User: The target is a bacterial secondary thiamine-phosphate synthase enzyme: MTASTVDLHLFPKAGCDLIDITDQVKQAVKNNHAHQGVVHVFSPHTTTAIRINENDPGLLKDFKDNLARTIPTTADYAHNKIDPRQNARAHLASLLYGASESIPVNDGQLTLGQWQSIFFIDFDGGRSEGRHVIINIMAA

The starting nanobody is: EVQLVESGGGLVQAGGSLRLSCVASGIGPQFIMDAWYRQPPGNERDWVATIQQGLKAAADSVKGRFTVSRDNAKNTLYLQMNSLEPEDTATYYCWDPYQLIWGQGTLVTVSS

The predicted pose of the binder on its target:
Amino acid sequence: MTASTVDLHLFPKAGCDLIDITDQVKQAVKNNHAHQGVVHVFSPHTTTAIRINENDPGLLKDFKDNLARTIPTTADYAHNKIDPRQNARAHLASLLYGASESIPVNDGQLTLGQWQSIFFIDFDGGRSEGRHVIINIMAA
Amino acid sequence: EVQLVESGGGLVQAGGSLRLSCVASGIGPQFIMDAWYRQPPGNERDWVATIQQGLKAAADSVKGRFTVSRDNAKNTLYLQMNSLEPEDTATYYCWDPYQLIWGQGTLVTVSS
Repeated sequence: MTASTVDLHLFPKAGCDLIDITDQVKQAVKNNHAHQGVVHVFSPHTTTAIRINENDPGLLKDFKDNLARTIPTTADYAHNKIDPRQNARAHLASLLYGASESIPVNDGQLTLGQWQSIFFIDFDGGRSEGRHVIINIMAA
Repeated sequence: EVQLVESGGGLVQAGGSLRLSCVASGIGPQFIMDAWYRQPPGNERDWVATIQQGLKAAADSVKGRFTVSRDNAKNTLYLQMNSLEPEDTATYYCWDPYQLIWGQGTLVTVSS
């Protein structure tokens, strides 16, 4: 079993930004020469998520619209009383969607379906320091 | 095999300037080098500056002094380093986020 780690340093746009990182994860598998195992994709931030779905502009718009309906901008959030960024909604979104995904590797390939892309989602984008995505490859 | 090749390093007096370049050599998909990192002697590699989709970001330690830029026609990444300080002494690497590869590095030495 070999392990390797790649750190992506991304600069998402302000607001909610979904970045397709599928090609970078595939390249990490290729560079590791991974044959059989798992890739773990993790974002070490409390206002981001890693999710897998279709890269269709209409669907991504629908996701953002649904987010505004399910975590209202008009509600009074207790966390905003202590956070200078006033971003409780981004924290709640991160809690709902999760910080990581695991994708099996079989015969040297990610086992993604035809319509699956790996997204890094920033719910509070536009930070000058950027964001990190950690790609961990655990394979034999 | 693809390589990223940095150039423009050297010895410079404090307060001076250098411009680093990074080009890709070899066969492959389009290379989009977007970042500079540096490794001071005996230390880990630290982020310096990134350009993504035209937006520029830099580490606090170099803001206002270093500017990253990119010539897409020449597929070349640049780092303009001004007001150099001895603490900027390091090997500078460029990074390609699509190929997930580092360049060979170019040494910058800033004397006091």

How does it sit on the target?

Advisor: It covers two patches. Binder W47 in the framework and T50, Q52 and A57 in CDR2 surround F11, on a target loop. W47 also lies against target H9, while Q52 contacts target L10 and hydrogen bonds to the backbone of H9 and F11.

In the binder's CDR3, L100 fits between target V6 on a strand and Q27 and A28 on a helix. Binder Y98 rests against target Q24, and the backbone of binder Q99 hydrogen bonds to target N31.

Numbering is sequential along each chain. All structures and binding outcomes here are computed, with none measured in the lab.

User: What do the binder changes Y98->N and L100->V do?

Advisor: They give a predicted loss, so the start remains the running best. The model cannot place this variant reliably. Valine may be too short to span target V6, Q27 and A28 as leucine does, though the tyrosine ring against target Q24 also disappears.

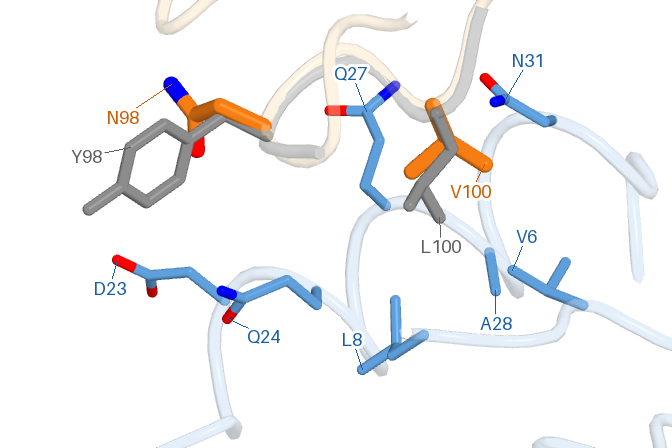
L100->V and Y98->N are overlaid on the earlier pose near target V6, Q24, Q27 and A28, with old side chains gray, new ones orange and target residues blue. In every panel, a dashed line is a polar contact in that particular model; the text goes by what most predictions agree on, which may be fewer bonds.

User: What about P97->Q with Q99->S?

Advisor: The modelled interface improves, making this the running best. Binder P97 only grazes target Q24, whereas Q97 lies against target L8 and hydrogen bonds to the H9 backbone. S99 keeps the bond to target N31, which uses the binder's backbone, and binder Y98 loses its packing against Q24. The new strand contacts plausibly explain the gain, but neither change is tested alone.

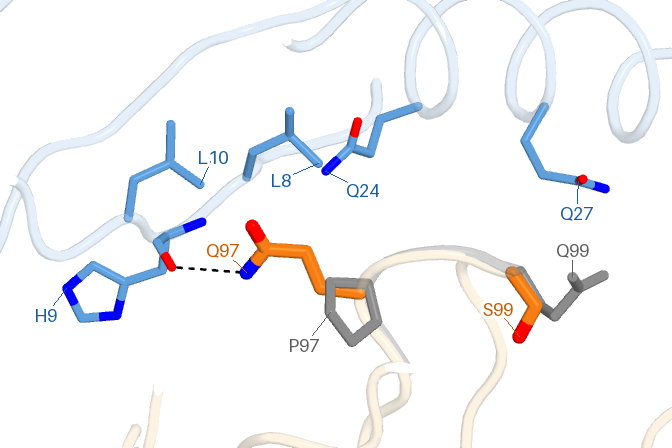
P97->Q and Q99->S are shown with target L8, H9, Q24 and Q27.

User: And I32->H with A57->Y?

Advisor: This variant is more likely to bind, by the model, and both changes carry forward. Binder position 32, in CDR1, has no consistent target contact before or after. Position 57 meets target F11 either way. Tyrosine may offer that ring a broader surface than alanine does, though an indirect effect of H32 is possible.

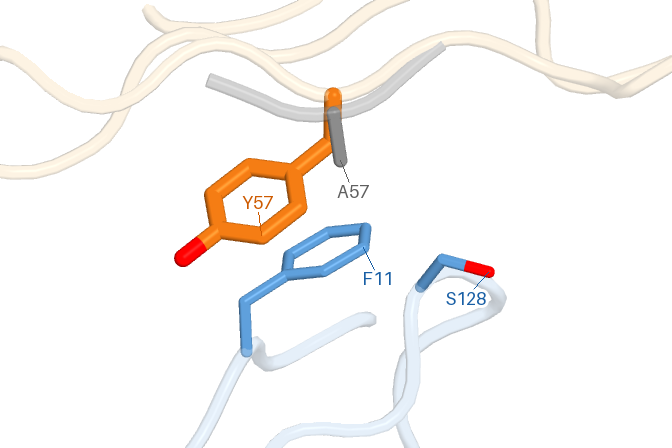
A57->Y is shown with target F11 and S128.

User: How do T50->D and S99->T fare?

Advisor: The predicted loss is large, and no dependable binding position emerges. Binder T50 normally touches target F11, and burying a charged aspartate against that nonpolar ring is probably costly. Threonine at 99 could also disturb the backbone bond to target N31.

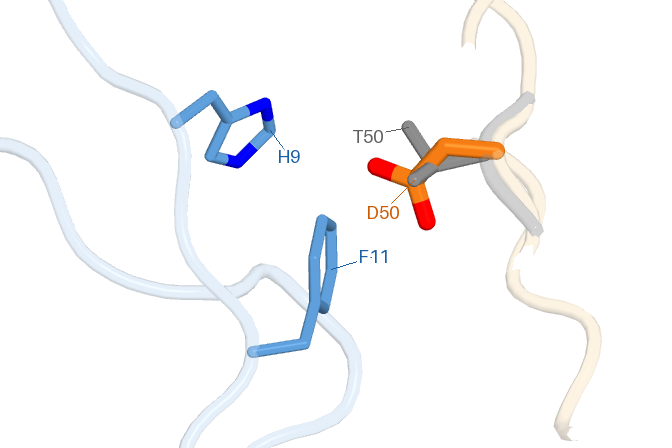
T50->D is overlaid on the earlier pose beside target H9 and F11.

User: What happens with Q97->V and L100->N?

Advisor: The modelled interaction gets much weaker, and the variant's placement is uncertain. In the current running best, binder Q97 only brushes target H9, L10 and Q24, while L100 sits against target V6, Q27 and A28. A polar amide in that largely nonpolar spot seems the likelier problem.

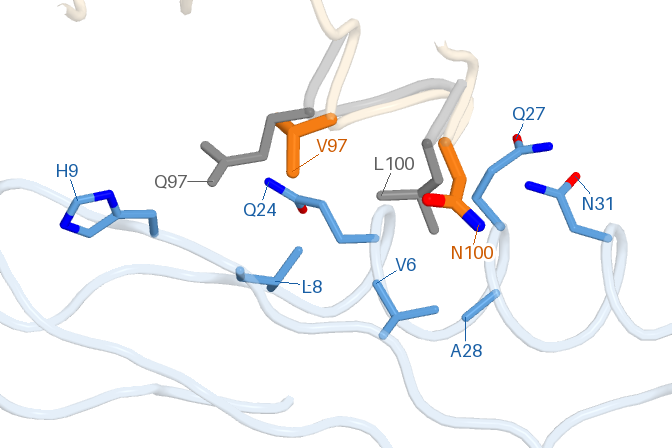
L100->N and Q97->V are overlaid on the earlier pose near target V6, H9, Q27 and A28.

User: And T50->W with Y98->Q?

Advisor: The pair is expected to hurt. Binder W50 keeps the contact with target F11 and adds packing and a hydrogen bond to H9, while binder W47 reaches target E129. Position 98 goes from skimming target Q24 and Q27 to skimming only Q27. These contacts do not explain the loss, which shows that added contacts need not improve a design.

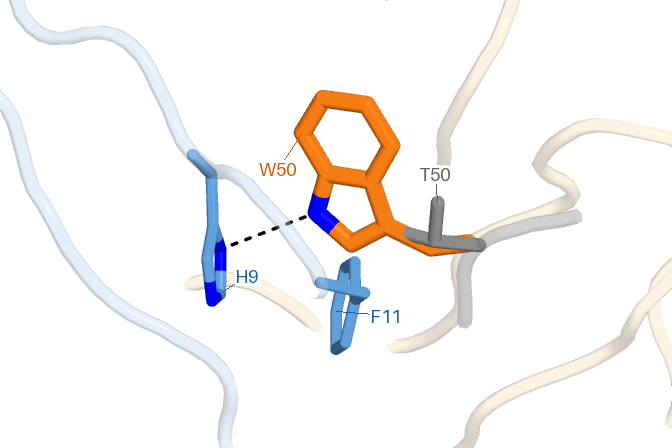
T50->W is shown with target H9 and F11.

User: What do Y98->E and S99->N do?

Advisor: Predicted binding is about the same, so the running best stays. Binder E98 is peripheral, like the tyrosine, and just brushes target Q27. N99 preserves the backbone bond to target N31, and binder Q97 gains packing against target H9. Neither replaced side chain appears essential.

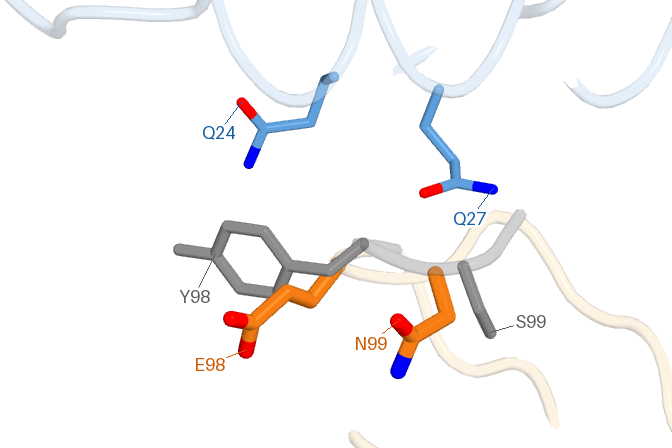
S99->N and Y98->E are shown with target Q24 and Q27.

User: What about Q53->D, L55->D and Y98->N together?

Advisor: They bring a predicted gain, and all three enter the running best. Binder position 53 loses a faint contact with target K13, position 55 has no consistent contact either way, and N98 grazes target Q24 and Q27 as tyrosine does. The added negative charge might matter, but these contacts give no clear explanation.

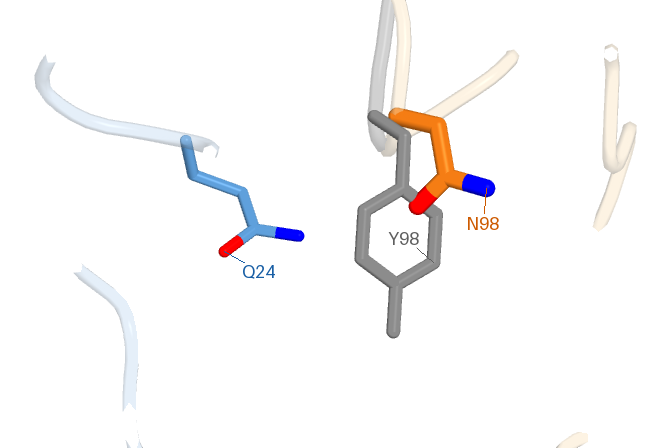
Y98->N is shown with target Q24.

User: How about Q52->N with N98->Q?

Advisor: The modelled interaction holds roughly steady, and neither change is kept. Binder Q52 lies against target F11 and hydrogen bonds to its backbone, whereas the shorter asparagine hardly reaches it. Q98 only skims target Q27. The bond from position 52 seems dispensable here.

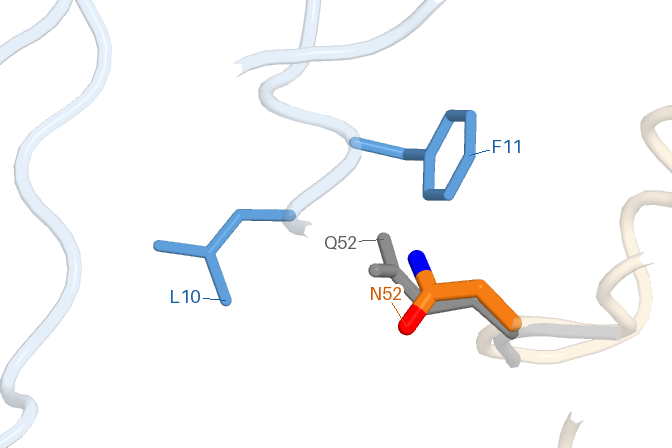
Q52->N is shown with target L10 and F11.

User: And Q52->V with Q97->H?

Advisor: There is no clear predicted difference, so the running best stands. Binder V52 still contacts target F11, without the hydrogen bond. Binder Q97, which in this running best meets target L8 and bonds to the H9 backbone, gives way to a histidine that touches and hydrogen bonds to target Q24. Binder L100 trades target V6 for Q24. The new helix contacts may offset those lost on the strand.

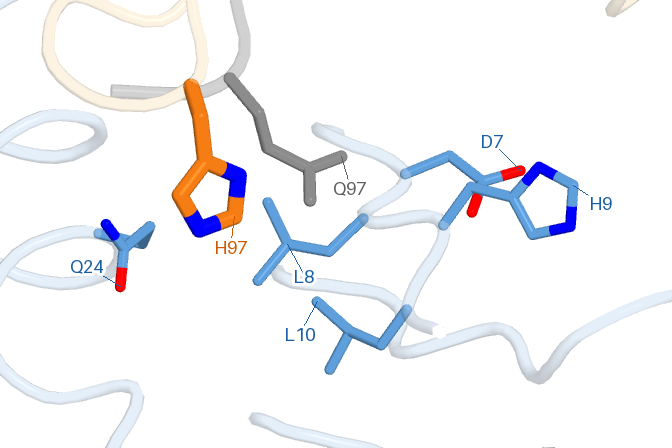
Q97->H is shown with target L8, H9 and Q24.

User: What comes of Q97->H, N98->Y and L100->T?

Advisor: The modelled interface deteriorates sharply. Binder H97 again swaps target L8 and H9 for Q24, and Y98 stays marginal. T100 gives up leucine's packing against target V6, Q27 and A28, instead meeting Q24 and hydrogen bonding to N31. Since H97 and Y98 are tolerated in other variants, losing the leucine is the likeliest cause.

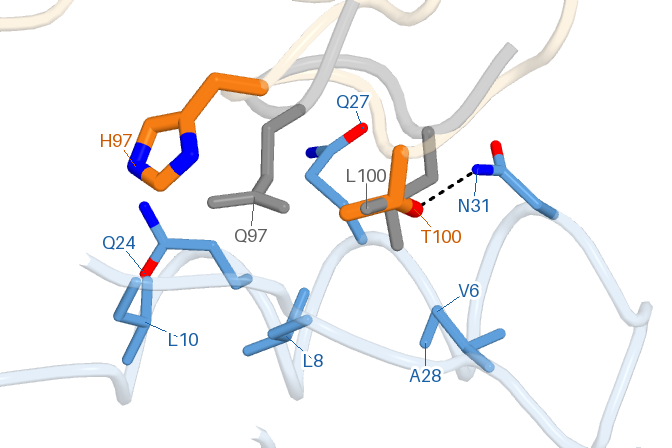
L100->T and Q97->H are shown with target V6, L8, Q24, A28 and N31.

User: What about T50->M with Q52->V?

Advisor: By the model, this variant is less likely to bind. Binder M50 contacts target H9 as well as F11, but V52 lacks glutamine's hydrogen bond and now scarcely reaches F11. Valine is tolerated alongside binder H97, so the longer methionine, or this particular pairing, may spoil the fit around the ring.

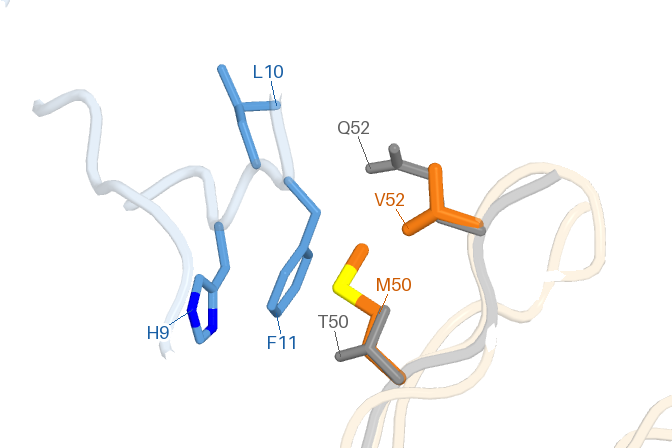
T50->M and Q52->V are shown with target H9, L10 and F11.

User: How do Q52->I and Y57->M fare?

Advisor: They are expected to hurt badly, and the model finds no convincing arrangement for the complex. Binder Q52 and Y57 both lie against target F11. Removing a hydrogen bond and an aromatic partner together may be more than that patch tolerates, though their effects cannot be separated.

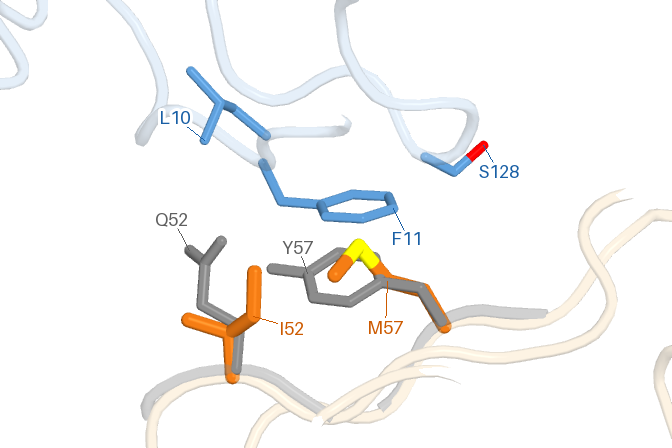
Q52->I and Y57->M are overlaid on the earlier pose near target L10, F11 and S128.

User: And T50->V with Q97->G?

Advisor: The modelled interaction gets weaker. Binder V50 keeps the contact with target F11, but G97 loses target L8 and the H9 backbone bond, and only grazes Q24. Binder L100 also loses target V6, while W47 gains target E129. Having no side chain at 97 plausibly loosens the hold on the strand, though valine may contribute.

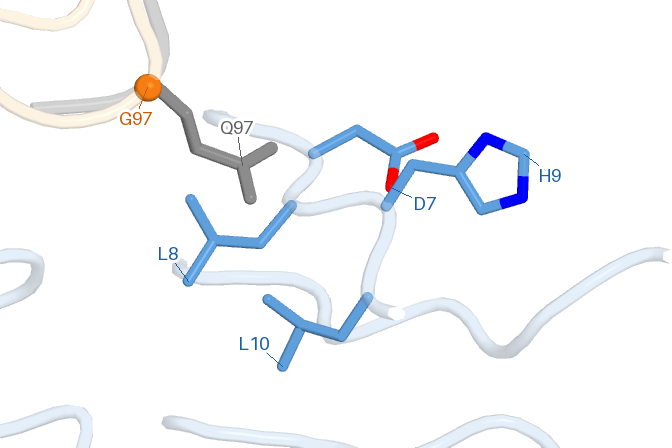
Q97->G is shown with target D7, L8, H9 and L10.

User: What do T50->N and S99->Y do?

Advisor: The result is a predicted loss. Binder N50 still meets target F11, and Y99 retains the backbone bond to target N31, so the contacts leave the loss unexplained.

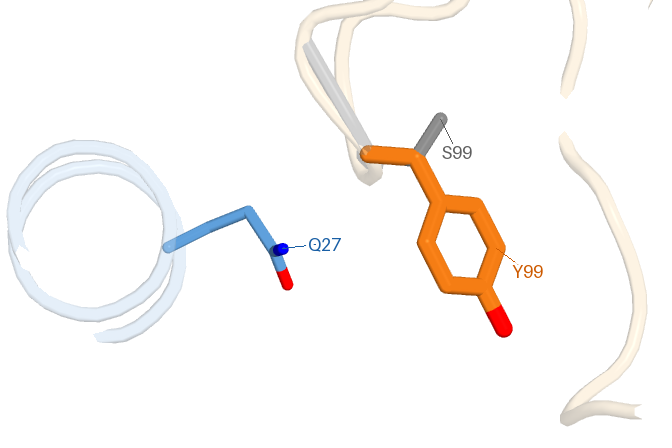
S99->Y is shown with target Q27.

User: What about W95->Q with L100->Y?

Advisor: This variant is far less likely to bind, by the model, which cannot settle on a placement for it. Tyrosine may be too bulky for leucine's spot among target V6, Q27 and A28. Binder W95 only brushes target D7, but it could support the shape of CDR3.

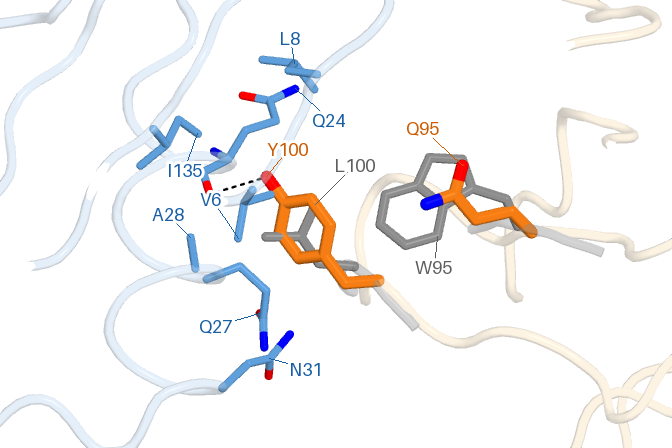
L100->Y and W95->Q are overlaid on the earlier pose near target V6, L8, Q27 and A28.

User: Which design is best overall?

Advisor: The one carrying I32->H, Q53->D, L55->D, A57->Y, P97->Q, Y98->N and Q99->S. It shows a large predicted gain over the start, with a confidently modelled interface.

Its sequence is: EVQLVESGGGLVQAGGSLRLSCVASGIGPQFHMDAWYRQPPGNERDWVATIQDGDKYAADSVKGRFTVSRDNAKNTLYLQMNSLEPEDTATYYCWDQNSLIWGQGTLVTVSS

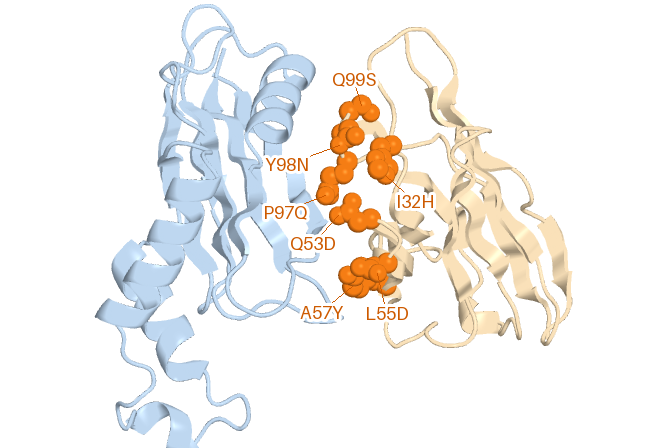
The whole final complex is shown with the target pale blue, the binder pale orange and side chains that differ from the start as orange spheres.

User: What does this target want from a binder?

Advisor: The predictions favor a snug fit around target F11, together with CDR3 contacts to both strand and helix. Changes always come in groups here, so preferences at single positions are inferences.

Around F11, they favor aromatic binder residues at 47 and 57, although W47 is never varied, and a small threonine at 50. Binder Q52 adds a hydrogen bond, but asparagine or valine can be tolerated in some combinations.

In CDR3, they favor leucine at 100 against target V6, Q27 and A28, and a hydrogen-bonding side chain at 97, either glutamine toward the target strand or possibly histidine toward the helix. Binder position 99 bonds to target N31 through its backbone and accepts serine or asparagine, while 98 is peripheral and fairly permissive.

The predictions argue against replacing binder L100 or T50, since every variant that does so fares worse. They also discourage glycine at 97 and giving up Q52 and Y57 together.